The target was a DUF4258 domain-containing protein from Planctomycetales, possibly a single domain of the full protein. The site lay mostly on its strands and adjoining loops, where hydrophobic side chains mingled with polar and charged ones.

Target sequence: MQVIWNYEPGENVAHIEEHGLTVEDVEFVLENYESEGISHSSHRPCVFGYTPDQVYIIVVYDPIDENTVYPITAYEVAEP

Starting binder, an 84-residue minibinder: QLSPQEQRLIDVKAYRYARQKLGYPGPPDPNDPPNGPPNPNAPPPEDLAELYDRAIRAFQQEPPDERRDLALRALRELRRRLRQ

This is the structural model for those sequences.
């Protein structure tokens, strides 16, 4: 899986970091998620899982091709 | 000469053009409720090749326009790079 990161200010890396997460956290959850879903407001796929530090997060992303995704945002959520 | 990273960001824009043309919603609302486990009765995510083919056909039906022509060029390039 290829993950697209834009390191410019105001882009997806900045959004991830504003929530206290790293690109490594998001990549780990994308590869090791507990469940999948569809964001109702954006109609985009999302995944839920634990970071290596055991924080439960959602990752909402754009699926660009079969093996490539662009994470839009990620943040901590309540465990199911 | 575009770097590989610049090309990847163009691909994101082309994907977004396709969604916008087909009437899909914009970026997620910060208050969007978390989804639980996958719903077995939920429709599957749309096939990317079909998404891009539908967007290309929809743009082709519009009168020629600079923005429309740019969108078609970007989407055709991305579609061509998909397998099949």
């Amino acid at each position: 899986m290829q993950v697209i990161w834009n390191y410019e200010p105001g882009e997806n890396v900045a959004h991830i970091e504003e929530h206290g997460l790293t690109v490594e956290d998001v990549e780990f959850v994308l590869e090791n998620y507990e469940s999948e879903g569809i964001s109702h407001s954006s109609h985009r796929p999302c995944v839920f899982g634990y970071t290596p530090d055991q924080v439960y997060i959602i990752v909402v992303y754009d699926p660009i091709d079969e093996n490539t995704v662009y994470p839009i945002t990620a943040y901590e959520v309540a465990e199911p | 000469q575009l770097s590989p990273q610049e090309q990847r960001l163009i691909d994101v824009k082309a994907y977004r053009y396709a969604r916008q043309k087909l009437g899909y919603p914009g970026p997620p609302d910060p208050n969007d409720p978390p989804n639980g486990p996958p719903n077995p009765n939920a429709p599957p995510p749309e096939d990317l090749a079909e998404l891009y083919d539908r967007a290309i056909r929809a743009f082709q039906q519009e009168p020629p326009d600079e923005r429309r022509d740019l969108a078609l060029r970007a989407l055709r390039e991305l579609r061509r790079r998909l397998r099949q």

The binder's first helix lay across target I4, I64 and Y70, the following loop ran past target S42, H43 and R44, and the second helix met target P63 to D65. All structures and binding outcomes here were predicted by computer, not measured, with designs ranked by a modelled interface score. Each variant was made by changing the incumbent, the best binder so far, and was compared with it.

## Variant 1: position 19

The change was R to N at position 19, in the first helix. Binder R19 had hydrogen-bonded to the backbone of target S42 and H43 and lain against target R44, despite their shared positive charge.

The variant ranked far lower and was dropped. It had no reliable pose, so its contacts could not be read. Asparagine is short and a poor helix former, and either property may have hurt.

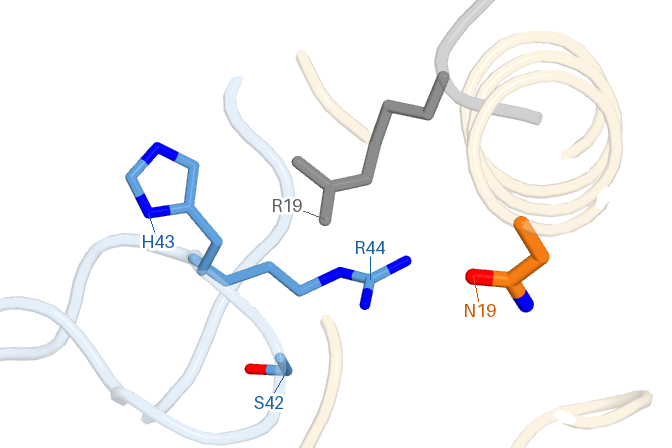
R to N at position 19, laid onto the earlier design's pose near target S42, H43 and R44, with the old side chain gray, the new one orange and target residues blue. Each close-up shows one of several predicted models, with close polar atoms joined by dashes; the text counts only contacts that most of the models share.

## Variant 2: positions 9 and 37

Two changes came together: L to N at position 9 and P to T at position 37. Binder L9, in the first helix, had rested on target N6, while P37, in the loop, had no stable contact.

The modelled interface deteriorated, and neither was kept. Binder N9 only grazed target N6, as T37 did target F48, though binder N35 gained contact with target H40. Lost packing or a looser loop could have been responsible.

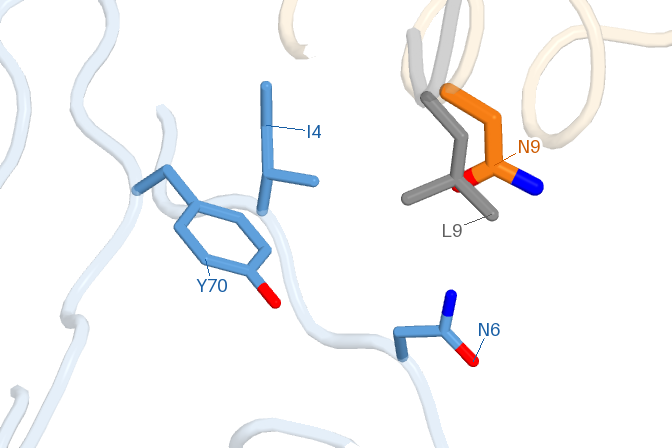
L to N at position 9, with target I4, N6 and Y70.

## Variant 3: position 48

In the second helix, the change was L to M at position 48. The leucine had packed against target P63 and D65.

The score was essentially level, so the incumbent stayed. Methionine retained only target D65, suggesting that a similarly sized hydrophobic residue could do without the P63 contact.

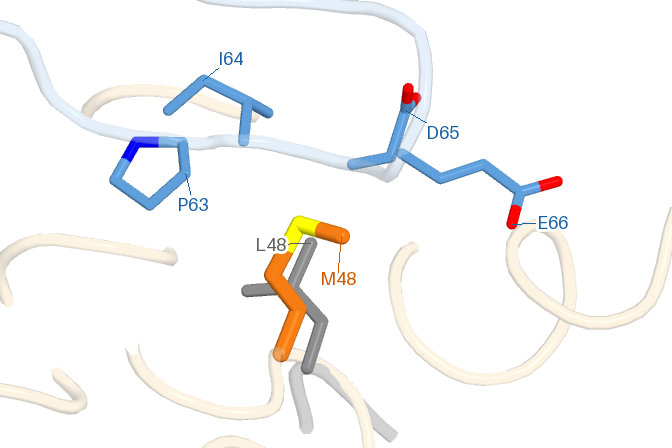
L to M at position 48, with target P63, I64, D65 and E66.

## Variant 4: position 8

Next came R to T at position 8, in the first helix, where arginine had lain along target Q2 and I4.

This variant was inferior by the score and was set aside. Threonine touched target I4 but not Q2, and binder N35 picked up target H40. Threonine branches at its beta carbon, which may have strained the helix.

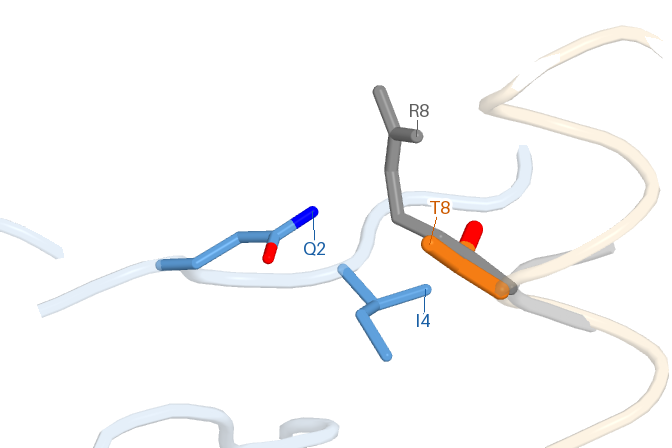
R to T at position 8, with target Q2 and I4.

## Variant 5: position 28

The loop received P to F at position 28. The proline had sat against target S42 and I72.

The ranking hardly moved, and the change was not adopted. Phenylalanine found no lasting partner, so the proline's contacts seemed dispensable in this design.

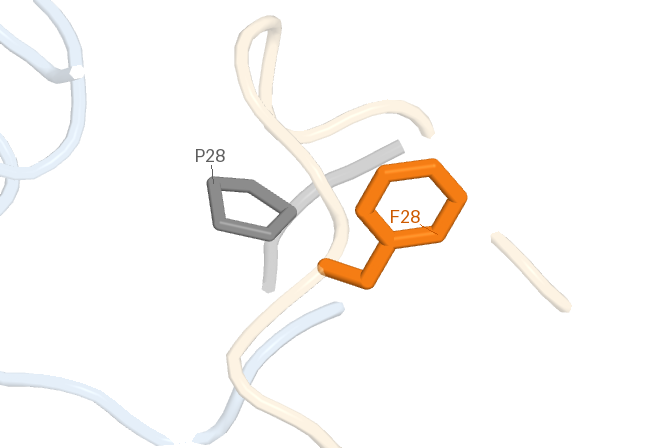
P to F at position 28, with the old binder laid onto the new pose and no target residue near enough to draw.

## Variant 6: positions 12 and 48

This variant combined V to L at position 12 with L to Q at position 48. Binder V12, in the first helix, had nestled among target I4, I64 and Y70, and L48 had covered target P63 and D65.

It ranked lower, and both changes were discarded. Binder L12 traded target I4 for D62, and binder L9 lost target N6. Binder Q48 kept its neighbours and added a hydrogen bond to the target P63 backbone. The larger leucine may have displaced the helix, although neither change was tested alone.

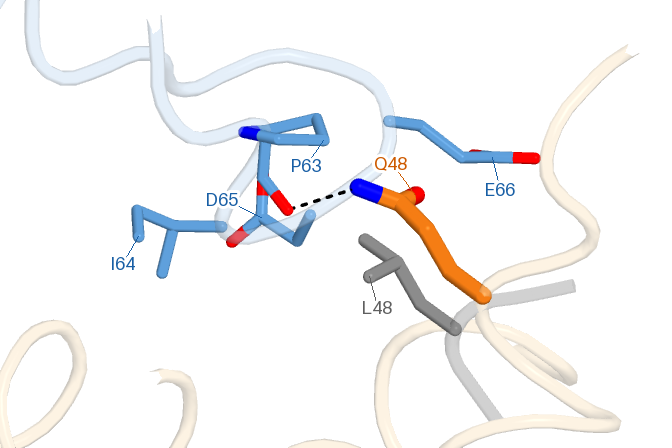
L to Q at position 48, with target P63, I64, D65 and E66.

## Variant 7: position 8

Here the change was R to I at position 8, replacing the arginine that touched target Q2 and I4.

The modelled interface deteriorated, so arginine remained. Isoleucine reached only target I4. Like threonine it is beta-branched, which suggested a problem of shape that hydrophobicity could not fix.

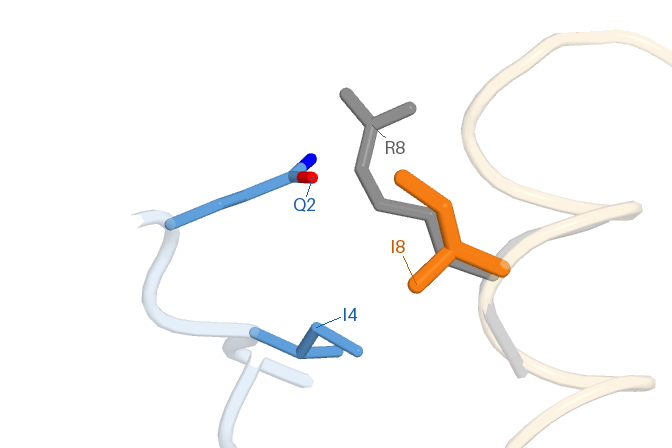
R to I at position 8, with target Q2 and I4.

## Variant 8: position 19

With R to Q at position 19, an amide replaced the arginine that met target R44 and bonded to the backbone of target S42 and H43.

The two designs ranked about equally, and the incumbent stood. Glutamine merely brushed target R44, so those hydrogen bonds were apparently not essential. It is longer than asparagine and more comfortable in a helix, which might explain their different outcomes.

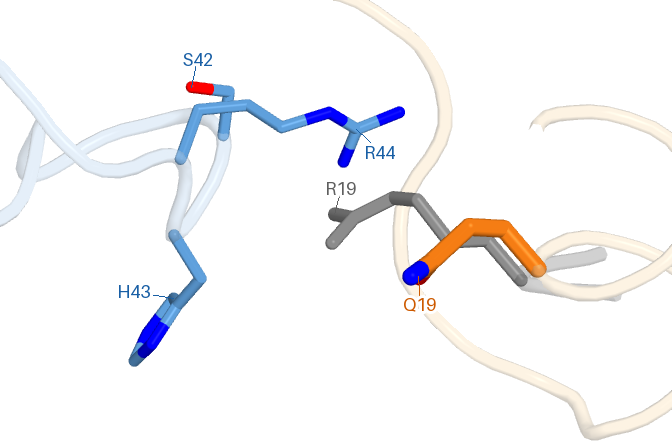
R to Q at position 19, with target S42, H43 and R44.

## Variant 9: position 12

The change was V to I at position 12, where valine had contacted target I4, I64 and Y70.

By the score the variant was inferior, and valine stayed. Isoleucine touched the same residues, so the contacts did not explain the loss. Together with the leucine variant, it hinted at limited room.

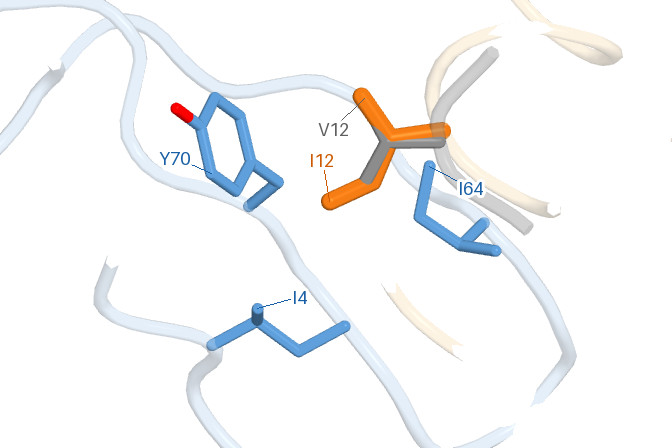
V to I at position 12, with target I4, I64 and Y70.

## Variant 10: position 28

An acidic side chain entered the loop through P to D at position 28, where proline had met target S42 and I72.

No real difference in rank emerged, and proline was retained. Aspartate made only glancing contact with target R44, with no salt bridge despite the opposite charges. The position again looked tolerant.

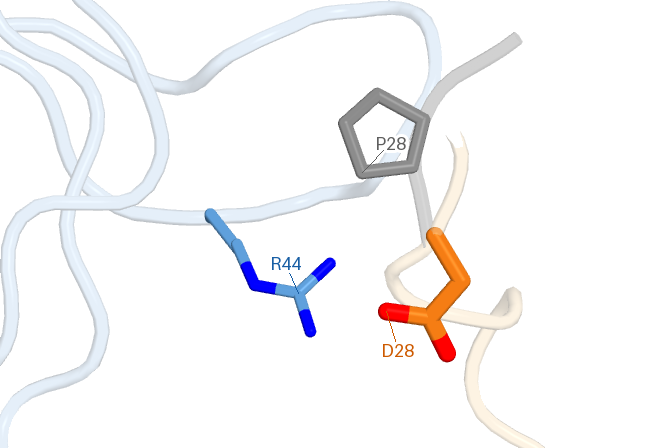
P to D at position 28, with the old binder laid onto the new pose and target R44 drawn.

## Variant 11: position 30

Further along the loop came P to F at position 30. This proline had no persistent contact with the target.

The modelled interface was about as good as before, and the incumbent stayed. Phenylalanine settled against target H15, but that contact may have been too peripheral to matter.

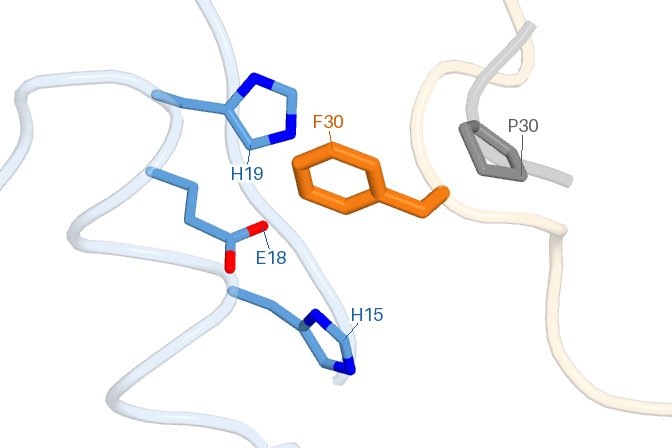
P to F at position 30, with the old binder laid onto the new pose and target H15, E18 and H19 drawn.

## Variant 12: position 52

In the second helix, the change was Y to W at position 52. The tyrosine had hydrogen-bonded to the backbone of target I64.

The variant ranked lower and was not kept. Tryptophan scarcely reached target I64 and made no such bond, probably because its ring nitrogen could not take the place of the tyrosine hydroxyl.

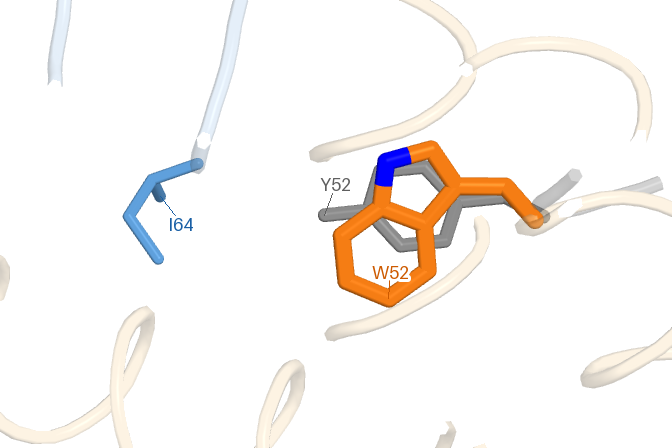
Y to W at position 52, with target I64.

## Variant 13: position 15

The first helix received Y to K at position 15. The tyrosine ring had lain over target D62, P63 and I64.

This design was far inferior by the score and was dropped. No dependable pose was obtained. Although lysine might have paired with target D62, a charge was probably ill suited to covering hydrophobic target I64.

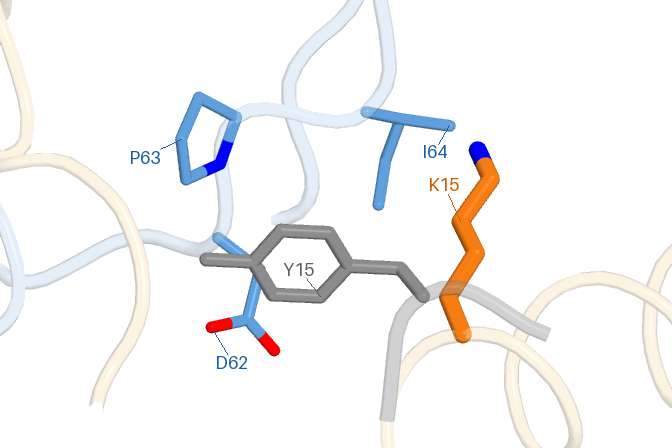
Y to K at position 15, laid onto the earlier design's pose near target D62, P63 and I64.

## Variant 14: position 83

Near the binder's C terminus, the change was R to K at position 83. The arginine had no consistent target partner.

The modelled interface improved, and this variant became the incumbent. Lysine packed against target E66. A positive residue suits that acidic neighbour, but arginine is positive too, so the advantage perhaps lay in fit.

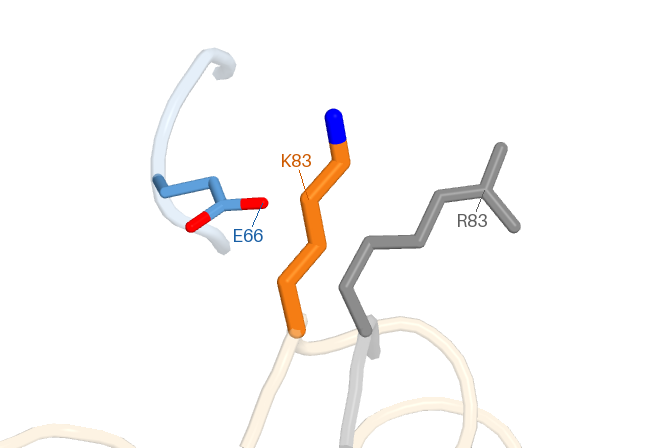
R to K at position 83, with target E66.

## Variant 15: positions 8 and 42

The changes were R to A at position 8 and A to L at position 42. In the incumbent, binder R8 touched just target I4, and A42, in the loop, touched target I38.

The variant ranked far higher, and both were carried forward. Binder A8 kept target I4, while L42 lay against target H43. Target D62 lost its salt bridge to binder R16 but gained one to R19, plus a hydrogen bond from binder Y15. Binder R16 no longer sat near the like-charged target R44, binder P43 formed a backbone hydrogen bond with target H43, and binder P28 left target I72.

Helix-friendly alanine may have fitted where branched residues had not, and leucine may have steadied the loop. The credit could not be divided between them.

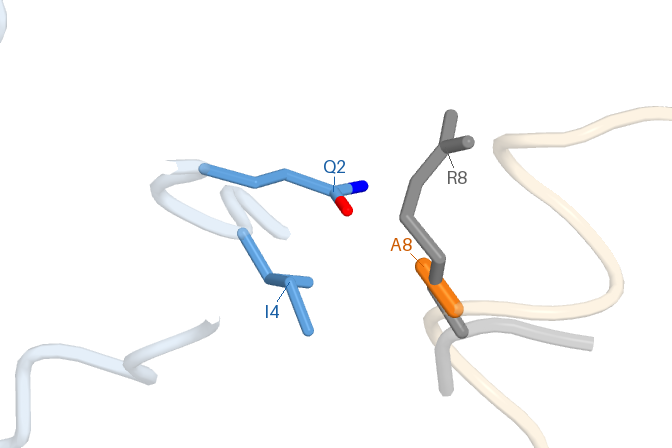
R to A at position 8, with target Q2 and I4.

## Variant 16: position 15

The change was Y to I at position 15. Tyrosine had covered target D62, P63 and I64 and hydrogen-bonded to D62.

Superior by the score, this variant took over as incumbent. Isoleucine touched only target I64. Binder P34 gained target F48 and V77, and binder N35 bonded to the target I38 backbone, while binder V12 lost target I4 and I64 and binder L82 lost target E66. A compact hydrophobic residue may have preserved the packing that mattered while letting the loop settle.

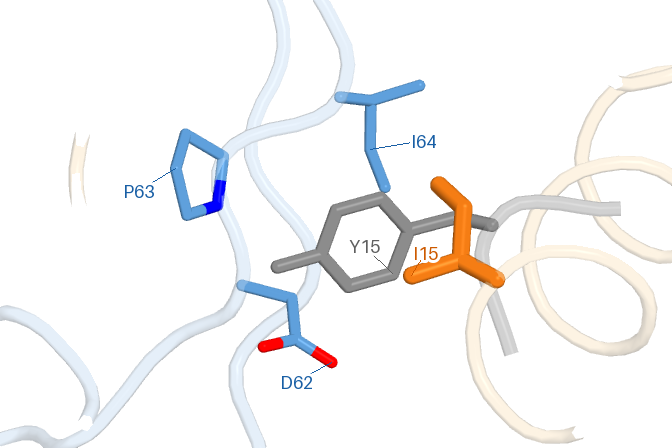
Y to I at position 15, with target D62, P63 and I64.

## Variant 17: position 43

In the loop came P to Y at position 43. The proline's backbone had hydrogen-bonded to target H43.

The modelled interface deteriorated sharply, so proline stayed. Tyrosine hardly touched target H43, and binder P38 lost target I38. Proline's rigid ring had probably held the loop in a shape that presented its backbone to the target.

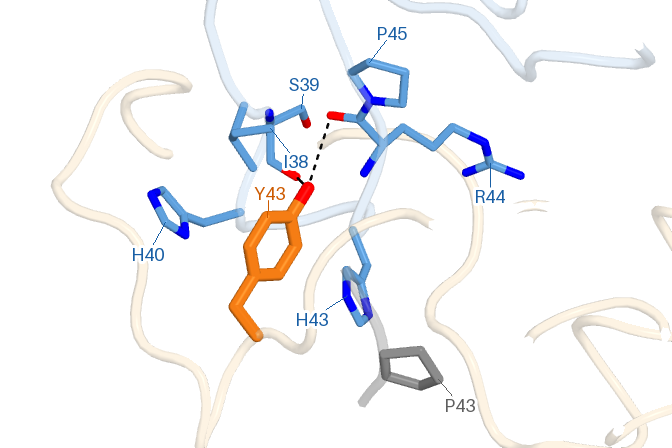
P to Y at position 43, with the old binder laid onto the new pose and target I38, S39, H40, H43, R44 and P45 drawn.

## Variant 18: positions 19 and 46

This variant paired R to T at position 19 with E to M at position 46. Binder R19 had engaged target S42, H43, R44 and D62, whereas E46, in the loop, only skimmed target I38.

It ranked lower, and neither change was kept. Binder T19 barely reached target R44 and D62. Binder M46 packed against target R44, P45 and P63 and made a backbone hydrogen bond with target H43. Binder V12 regained target I4 and I64, but binder P25 lost target S41 and H43, and binder R16 gave up a salt bridge with target E11 and again neared target R44. Shortening residue 19 may have outweighed the new packing, though the changes were not separated.

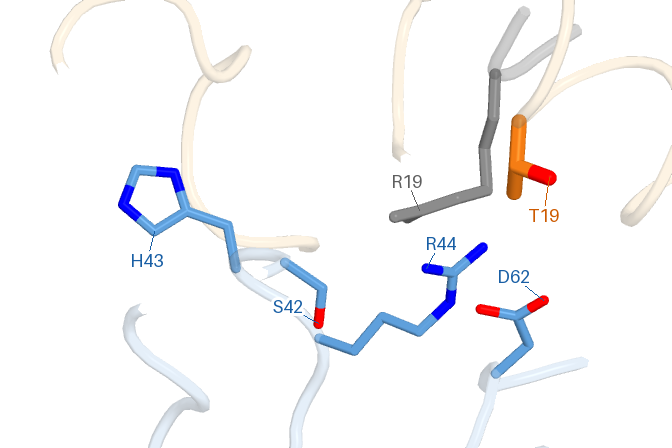
R to T at position 19, with target S42, H43, R44 and D62.

## What the predictions favored

The best design was variant 16, which carried A8, I15, L42 and K83. It ranked far higher than the start, and its interface was predicted with confidence.

Final binder: QLSPQEQALIDVKAIRYARQKLGYPGPPDPNDPPNGPPNPNLPPPEDLAELYDRAIRAFQQEPPDERRDLALRALRELRRRLKQ

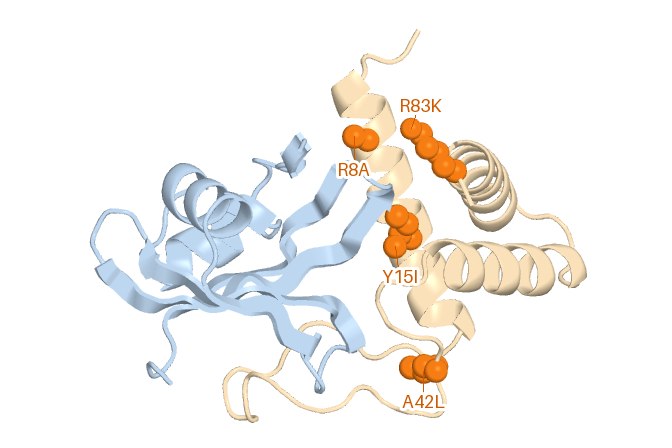
The final complex, with the target pale blue, the binder pale orange and side chains that differ from the start as orange spheres.

Along the binder's first helix, the predictions favored compact hydrophobic residues: A8 on target I4, V12 on target Y70 and I15 on target I64. Position 19 suited a long polar side chain, and the retained arginine bridged target D62 and the backbone of target S42 and H43. Beyond that helix, they favored binder Y52 for its bond to the target I64 backbone, leucine or methionine at 48, and binder K83 beside target E66.

The binder's loop carried much of the remaining interface, with backbone hydrogen bonds along target I38 to R44. Proline was favored at binder position 43, and L42, introduced together with A8, lay on target H43. Positions 28 and 30 were tolerant when tested in the starting design.

The predictions argued against beta-branching at binder position 8, extra bulk at 12, lysine at 15, short side chains at 19, tyrosine at 43 and tryptophan at 52.